# Nanobody mutations against a cyanobacterial Crp/Fnr family regulator

A lone histidine, able both to form hydrogen bonds and to offer a flat ring for packing, marked the largely helical site studied here. The target was a Crp/Fnr family transcriptional regulator from Cyanobacteriota, possibly just one domain of it, and the binder was a nanobody. All structures were predicted, and changes in binding came from a computational assessment of those interfaces, not from measurement.

Target sequence: MTVSSANVPAIAIEAIVQRIFAFRQITPLDRRLLKSAMLSANRLNEKDRCQINRVHQGIQDGLILVVE

Starting nanobody: QVQLQESGGGLVQPGGSLRLSCAASGFTSRNAIIGWFRQAPGKEREFVAASILGLNATNYADSVKGRFTISTDNAKNTVYLQMNSLNSGDTAVYYCAATDNPFVAANLASNYNYWGQGTQVTVSS

A model of the two together, with the target as the first chain:
């Protein structure tokens, strides 16, 4: 699957987060996609903010491996 | 260029309180981690607390949980560390640090790209 970096809104934040938790890893691609989605929205809605907080907490708890 | 400046350090009696401030300038990312670290003489720099700006996520070292509170004033680009019930083990230089990558472990100093010059906190009887 090819993901265009110029059009991240076609990929919901929730789907990206679900993949991260399913594999217990966050990759450089995941980080770029999440950052791009966050920058293209003027304001994160509460659902998306909570999803990103789940990723952050997973990283701090050692549940999510940060892959370089 | 991002610059961080700590303030609010000083001399305080055991059981007392201090509030540290970290003013950020030149910072343009809304989802950065701002962290507090401390270093006592002869010891390694250690993690104290961190906050992700804009996400209201916080993390604390076990040694400070329940005594320290991190908060933010996004309008002023300032992060605060309220330190209560201070004891001699809290004596250290406190550093504010930042990274524009919110997807890293907040308790590792190596993940932070910008550092302040530090503010001294001394707890003495």
């Amino acid at each position: 699957m090819t993901v265009s970096s110029a059009n991240v809104p076609a990929i919901a934040i929730e789907a990206i987060v679900q993949r991260i938790f399913a594999f217990r890893q966050i990759t450089p691609l995941d980080r770029r996609l999440l950052k791009s989605a966050m920058l293209s929205a003027n304001r994160l809605n509460e659902k998306d903010r909570c999803q990103i907080n789940r990723v952050h907490q997973g990283i701090q708890d050692g549940l999510i491996l940060v892959v370089e | 260029q991002v610059q961080l400046q700590e303030s609010g350090g000083g001399l305080v009696q055991p059981g007392g309180s201090l509030r540290l401030s970290c003013a950020a300038s030149g910072f343009t990312s809304r989802n950065a981690i701002i962290g507090w670290f401390r270093q006592a003489p002869g010891k390694e720099r250690e993690f104290v607390a961190a906050s992700i700006l804009g996400l209201n996520a916080t993390n604390y070292a076990d040694s400070v949980k329940g005594r320290f509170t991190i908060s933010t004033d996004n309008a002023k680009n300032t992060v605060y560390l309220q330190m209560n019930s201070l004891n001699s083990g809290d004596t250290a230089v406190y550093y504010c640090a930042a990274t524009d990558n919110p997807f890293v472990a907040a308790n590792l100093a190596s993940n932070y790209n910008y550092w302040g010059q530090g503010t001294q906190v001394t707890v003495s009887s």

Numbering runs sequentially along each chain, without an antibody scheme. Mutations always refer to the binder, and each mutant was made from and compared with the best design so far, called the template.

At the start, the target's His56 lay against binder Ile33 (CDR1) and Ile52 (CDR2), and formed hydrogen bonds with binder Asn59 (CDR2) and the backbone of Pro102 (CDR3). Also in CDR3, Phe103 sat among the target's Ile26, Arg31, Leu34, Met38, Ile52 and Val55, while the backbones of Val104 and Ala106 bonded to target Gln60.

## P102F and V104Y

The first mutant combined P102F and V104Y in CDR3 and scored about level with the template. Both original residues had made backbone hydrogen bonds, to target His56 and Gln60 respectively. The aromatic replacements could not be placed reliably, so contacts did not explain the tie. The template was kept.

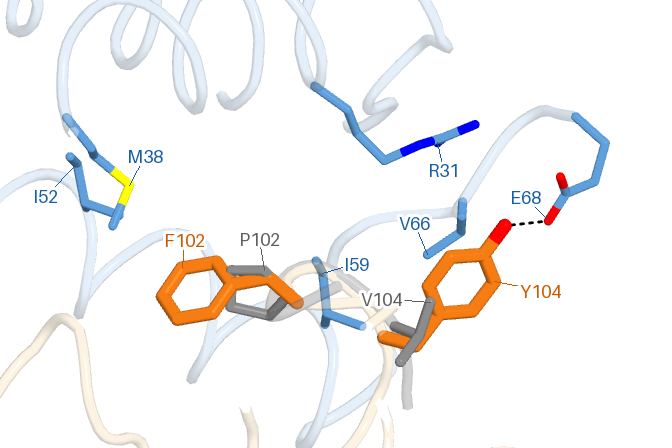
P102F and V104Y near target Arg31, Met38, Ile59 and Val66, with old side chains in gray, new ones in orange and target residues in blue. Throughout, dashed lines are the polar contacts of just the one model drawn; only those that persist from model to model count as bonds in the text.

## L55I and F103Y

Pairing L55I in CDR2 with F103Y had a negative predicted effect. Binder Leu55 had rested against target Arg49 and bonded through its backbone to Arg49 and Asn53, but the mutant's pose was uncertain. Tyrosine's hydroxyl may have been poorly accommodated in the mostly nonpolar pocket around Phe103, although the branching of Ile55 could also have mattered.

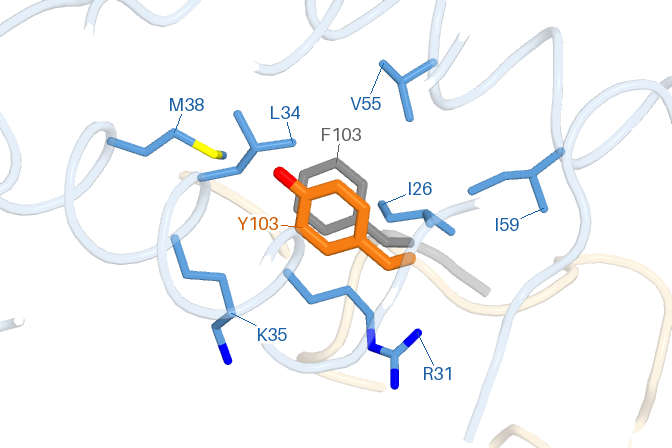
F103Y, laid onto the earlier design's pose, among target Ile26, Leu34, Met38 and Val55.

## L55F and F103K

The L55F and F103K mutant scored below the template. It too lacked a dependable pose. Lysine replaced a hydrophobic ring with a positive charge beside the target's Arg31, a plausible mismatch that could not be separated from the added bulk at binder position 55.

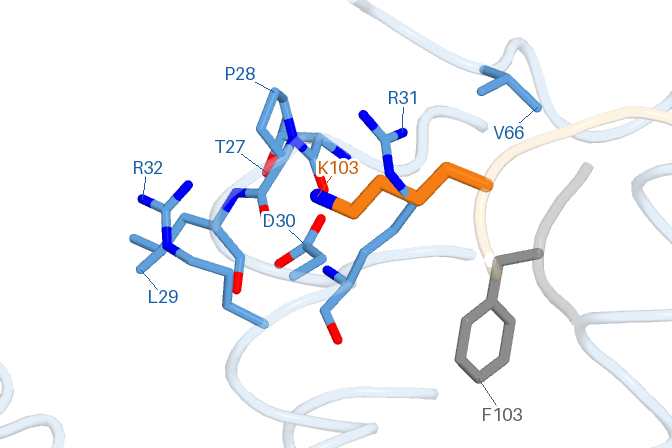
F103K, laid onto the earlier design's pose, near target Leu29, Asp30, Arg31 and Arg32.

## N101D and A105P

For N101D with A105P, both in CDR3, the predicted effect was positive. Binder Asn101 had only grazed target Arg31, whereas Asp101 formed a salt bridge with it. Ala105 had brushed the target's Ile59 and Gln60, and Pro105 now settled against Ile59. Charge pairing and a stiffer, better-packed loop could each have contributed. This mutant became the template.

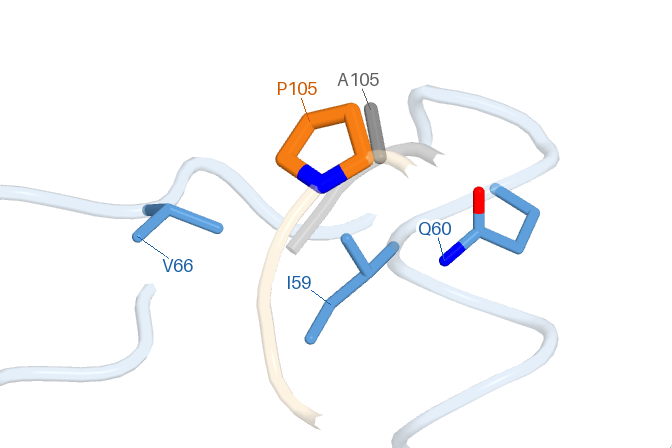
A105P beside target Ile59, Gln60 and Val66.

## N59D and F103R

Introducing N59D and F103R gave a strongly negative predicted effect. In the template, binder Asn59 leaned on target Gln60, and the contacts of Phe103 had extended to target Lys35 and Ile59. Neither replacement could be positioned with confidence. Arginine probably suited a hydrophobic pocket with a basic rim poorly, though the new charge at binder position 59 may have shared the blame.

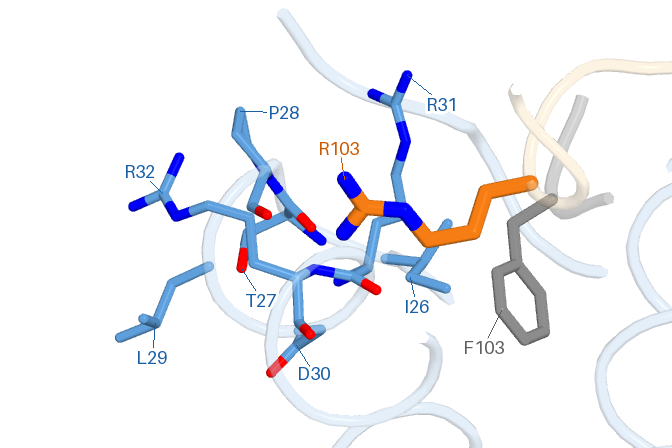
F103R, laid onto the earlier design's pose, near target Ile26, Asp30, Arg31 and Arg32.

## L53E and A106N

With L53E in CDR2 and A106N in CDR3, the design scored far above the template. Binder Asn106 kept the backbone hydrogen bond to target Gln60 and added packing against it, while binder Ile33 regained its starting contact with target His56. Neither leucine nor glutamate at binder position 53 touched the target consistently. Glu53 might have acted through loop shape or distant attraction to the basic site, but the contacts did not account for so large a gain. Both mutations passed into the new template.

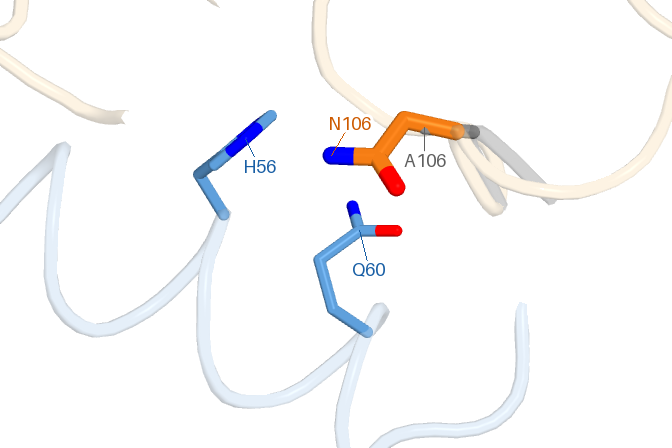
A106N beside target His56 and Gln60.

## N31H and V104Q

N31H in CDR1, together with V104Q, put the mutant far below the template. Binder His31 touched target Met38, as asparagine had, and added a hydrogen bond to its backbone. Gln104 preserved the backbone bond to target Gln60. Elsewhere, however, binder Ile33 and Leu55 left target His56, and Leu55 lost its bond to target Arg49. The local gain apparently came with a less favorable seating of the nanobody.

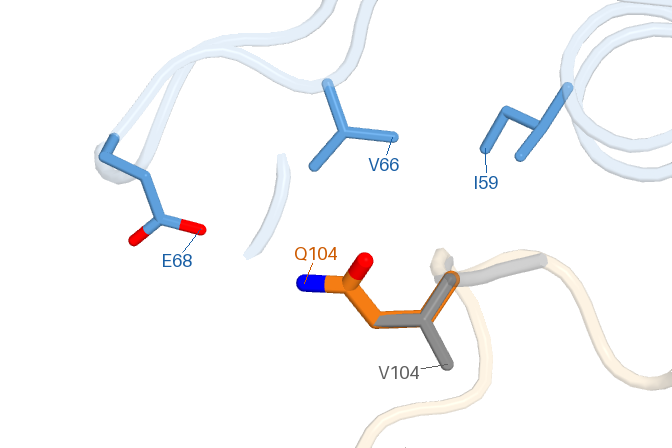
V104Q near target Ile59, Val66 and Glu68.

## G54S and F103L

The predicted effect of G54S in CDR2 with F103L was strongly negative. Binder Ser54 remained as peripheral as glycine had been. Leu103 still reached the target's Arg31, Leu34 and Ile59, but no longer Ile26, Lys35, Met38, Ile52 or Val55, and binder Ile33 parted from target His56. Leucine seemed too small for the pocket despite being hydrophobic.

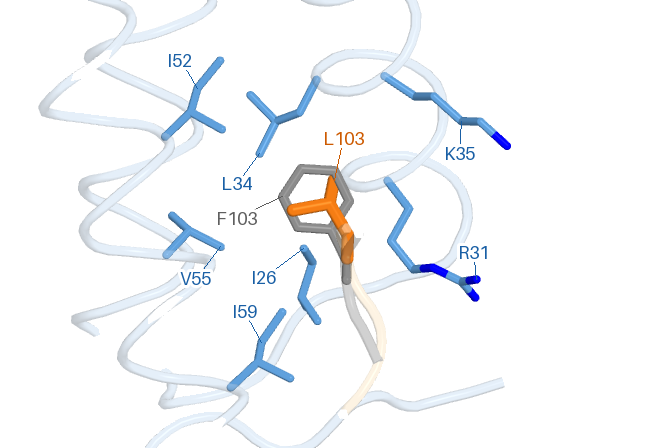
F103L among target Ile26, Arg31, Leu34, Val55 and Ile59.

## D101Y and P102S

A mutant carrying D101Y and P102S fell far below the template. Binder Asp101 had paired with target Arg31, while Pro102 had lain against target Lys35 and Met38 and bonded to His56. No reliable pose emerged, but tyrosine could not have supplied the salt bridge, and serine probably loosened the loop.

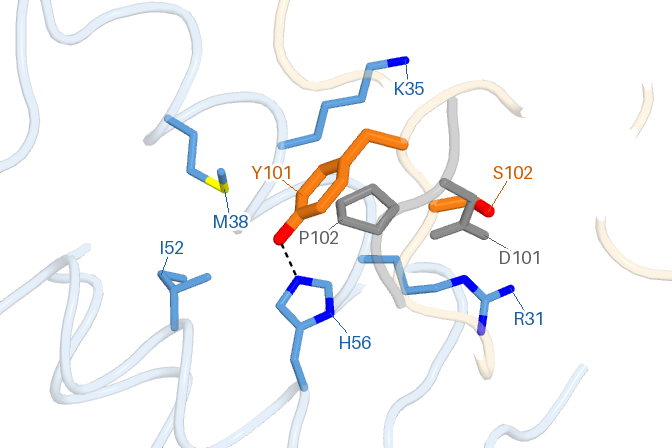
D101Y and P102S near target Arg31, Lys35, Met38 and His56.

## P102S and P105K

Replacing both CDR3 prolines, through P102S and P105K, had a large negative predicted effect. Their rings had met the target's Lys35 and Met38 on one side of Phe103 and its Ile59 on the other. The mutant's placement was unresolved, so any loss of packing or loop rigidity remained an inference.

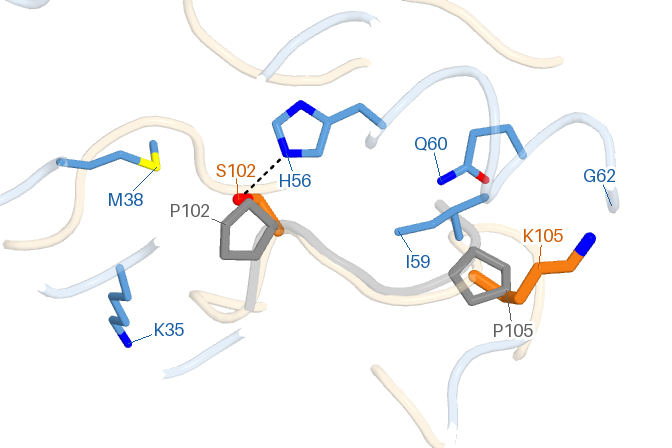
P102S and P105K near target Lys35, Met38, His56 and Ile59.

## V104M and N106H

V104M plus N106H scored below the template. Both binder positions retained their backbone bonds to target Gln60. Met104 also reached target Val66, and His106 kept the packing on Gln60 while adding a hydrogen bond to it. These richer contacts did not explain the decline.

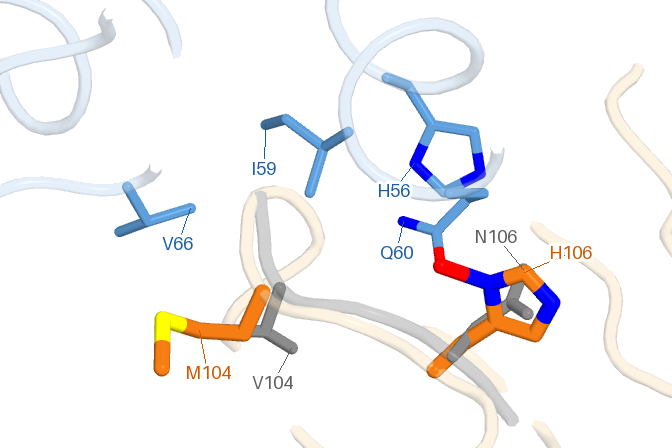
V104M and N106H near target His56, Ile59, Gln60 and Val66.

## P102N and N106Y

For P102N and N106Y, the predicted effect was sharply negative. Binder Asn102 kept the backbone bond to target His56 but lacked proline's packing against Lys35 and Met38. Tyr106 engaged target Gln60 much as asparagine had, and binder Asn107 gained a bond to it. Meanwhile, the Asp101 salt bridge disappeared, Phe103 left target Met38 and Ile33 left target His56, suggesting a disturbance well beyond the mutated positions.

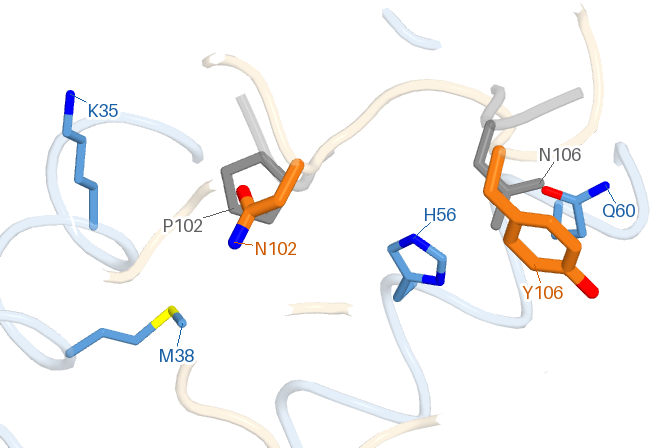
P102N and N106Y near target Lys35, Met38, His56 and Gln60.

## N31F and N106A

Combining N31F with the reversion N106A lifted the design above the template. Binder Phe31 extended asparagine's contact with target Met38 to Leu44, a nonpolar patch suited to an aromatic ring. Ala106 gave up packing against target Gln60 but held the backbone bond. Binder Asn59 gained a bond to target His56 and contact with Gln60, whereas Leu55 left target Met38 and His56, and Pro102 left Met38.

Phe31 offered the simplest explanation, though it was not tested alone, and asparagine at position 106 was evidently dispensable in this setting. The mutant became the template, retaining Glu53, Asp101 and Pro105.

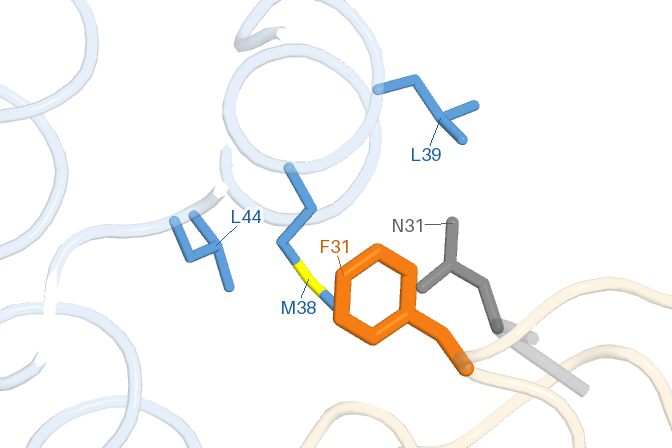
N31F beside target Met38, Leu39 and Leu44.

## A32Y and A57S

The mutant with A32Y in CDR1 and A57S in CDR2 scored far below the template. Binder position 32 made no consistent target contact before or after, and position 57 stayed marginal. Binder Arg30 and Phe31 gained contacts with target Leu39, but Ile33 and Leu55 withdrew from target His56 and Asn53, respectively. The bulky tyrosine may have reshaped CDR1 from within.

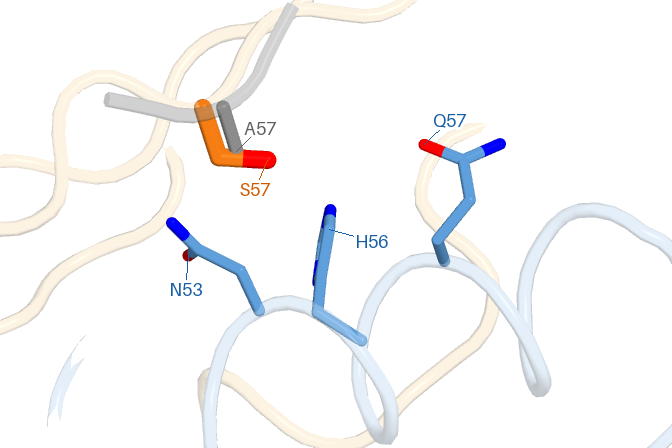
A57S near target Asn53, His56 and Gln57.

## T58H and D101K

T58H in CDR2 and D101K together had a strongly negative predicted effect. Binder His58, like threonine, only skimmed target Gln57. In this template, Asp101 formed salt bridges with both Arg31 and Lys35 of the target, whereas Lys101 found no stable partner. Binder Phe103 also lost target Lys35, and Ile33 lost His56. Repulsion between like charges was the likeliest cause.

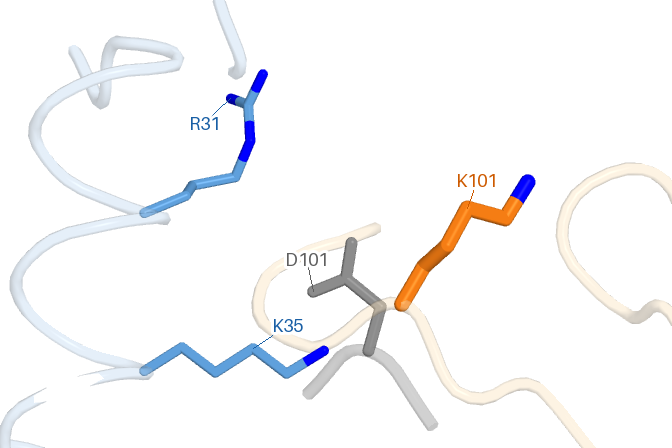
D101K near target Arg31 and Lys35.

## G54S and A57S

Two serines in CDR2, G54S and A57S, left the predicted binding essentially unchanged. Binder Ser54 stayed at the fringe of target Arg49, while Ser57 turned glancing contacts into hydrogen bonds with target His56 and Gln57. Binder Asn59 moved its own bond from His56 to Gln57, so the network was partly just rearranged. The template was kept, but the tie suggested that F103L and A32Y had driven the earlier losses involving these serines.

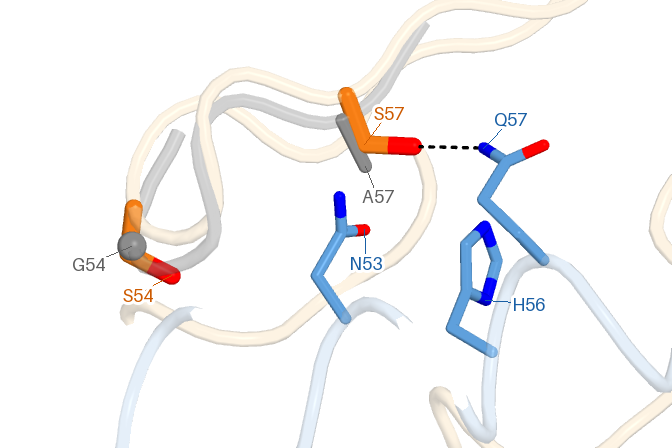
G54S and A57S, with target Asn53, His56 and Gln57.

## F31L and P102E

With F31L and P102E, the score dropped far below the template's. Binder Leu31 did not maintain phenylalanine's hold on target Met38 and Leu44. Glu102 kept the backbone bond to target His56 and lay against Lys35 and Met38, yet formed no salt bridge. Binder Ile33 again left His56. The smaller side chain in CDR1, the missing proline or both could have been responsible.

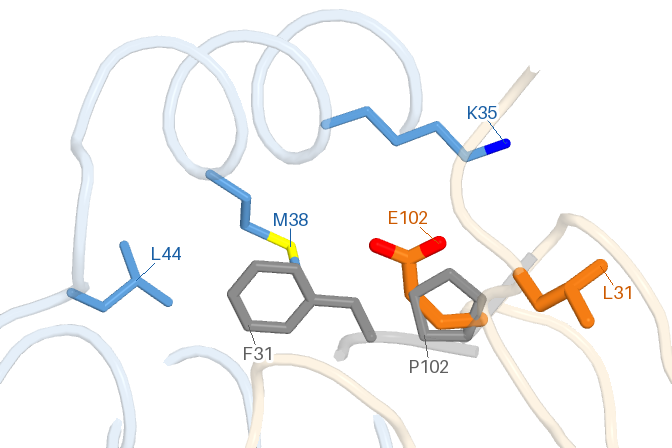
F31L and P102E near target Lys35, Met38 and Leu44.

## G54D and P105V

The predicted effect of G54D with P105V was heavily negative. Binder Asp54 merely grazed target Met38 and Asn53, and Val105 only brushed Ile59, where proline had fitted closely. Although binder Leu55 gained target His56, Ile33 lost it, and Phe31 came away from target Met38 and Leu44. Losses so far from CDR3 suggested that the whole nanobody had shifted.

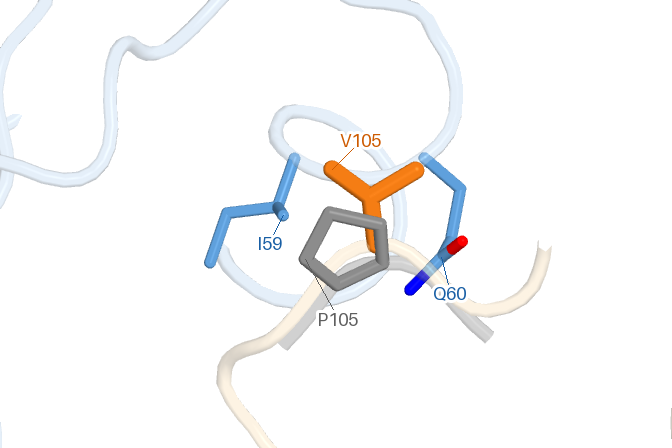
P105V near target Ile59 and Gln60.

## T58L and F103L

T58L combined with F103L scored far below the template. Binder Leu58 lost threonine's faint contact with target Gln57. Leu103 touched the target's Arg31, Leu34 and Lys35 and bonded to Arg31 through its backbone, but missed Ile26, Met38, Ile52, Val55 and Ile59. Binder Ile33 left target His56 as well. As before, leucine appeared to underfill the pocket.

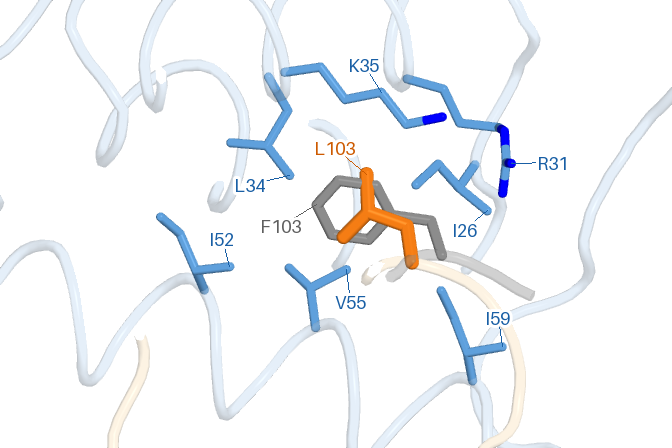
F103L among target Ile26, Arg31, Leu34, Lys35 and Val55.

## The resulting design and the preferences of the site

The best design was the template produced by N31F and N106A. It differed from the start by N31F, L53E, N101D and A105P, scored far above it and had a confidently predicted interface.

Final nanobody: QVQLQESGGGLVQPGGSLRLSCAASGFTSRFAIIGWFRQAPGKEREFVAASIEGLNATNYADSVKGRFTISTDNAKNTVYLQMNSLNSGDTAVYYCAATDDPFVPANLASNYNYWGQGTQVTVSS

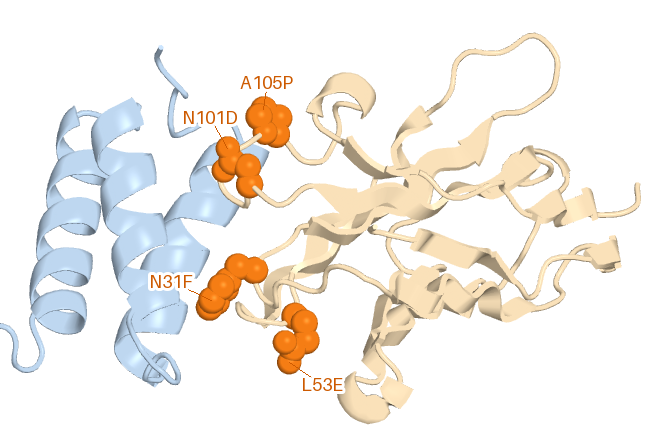
The whole final complex, with the target in pale blue, the binder in pale orange and side chains that differ from the start as orange spheres.

Because mutations came in pairs, preferences at single positions remained inferences. The predictions favored phenylalanine at binder position 103, filling the target's pocket around Ile26, Leu34, Met38, Ile52, Val55 and Ile59. Every mutant with tyrosine, leucine or a basic residue there scored lower. They also favored an acid at binder position 101, facing target Arg31 and Lys35, and phenylalanine at binder position 31, covering target Met38 and Leu44.

Proline was preferred at binder position 105, against target Ile59, and was the safest choice at 102, where polar replacements accompanied large losses and phenylalanine gave only a tie with an uncertain pose. Binder positions 104 and 106 held target Gln60 through their backbones, and valine and alanine sufficed. Glu53 belonged to the favored binder, although its role was unexplained.

Finally, the predictions favored keeping target His56 enclosed by binder Ile33, Ile52, Asn59 and the Pro102 backbone, since loss of the Ile33 contact recurred in many of the poorest mutants. They argued against positive charge near the target's Arg31 and Lys35, against bulk at binder position 32, and against gaining peripheral contacts at the expense of this central packing.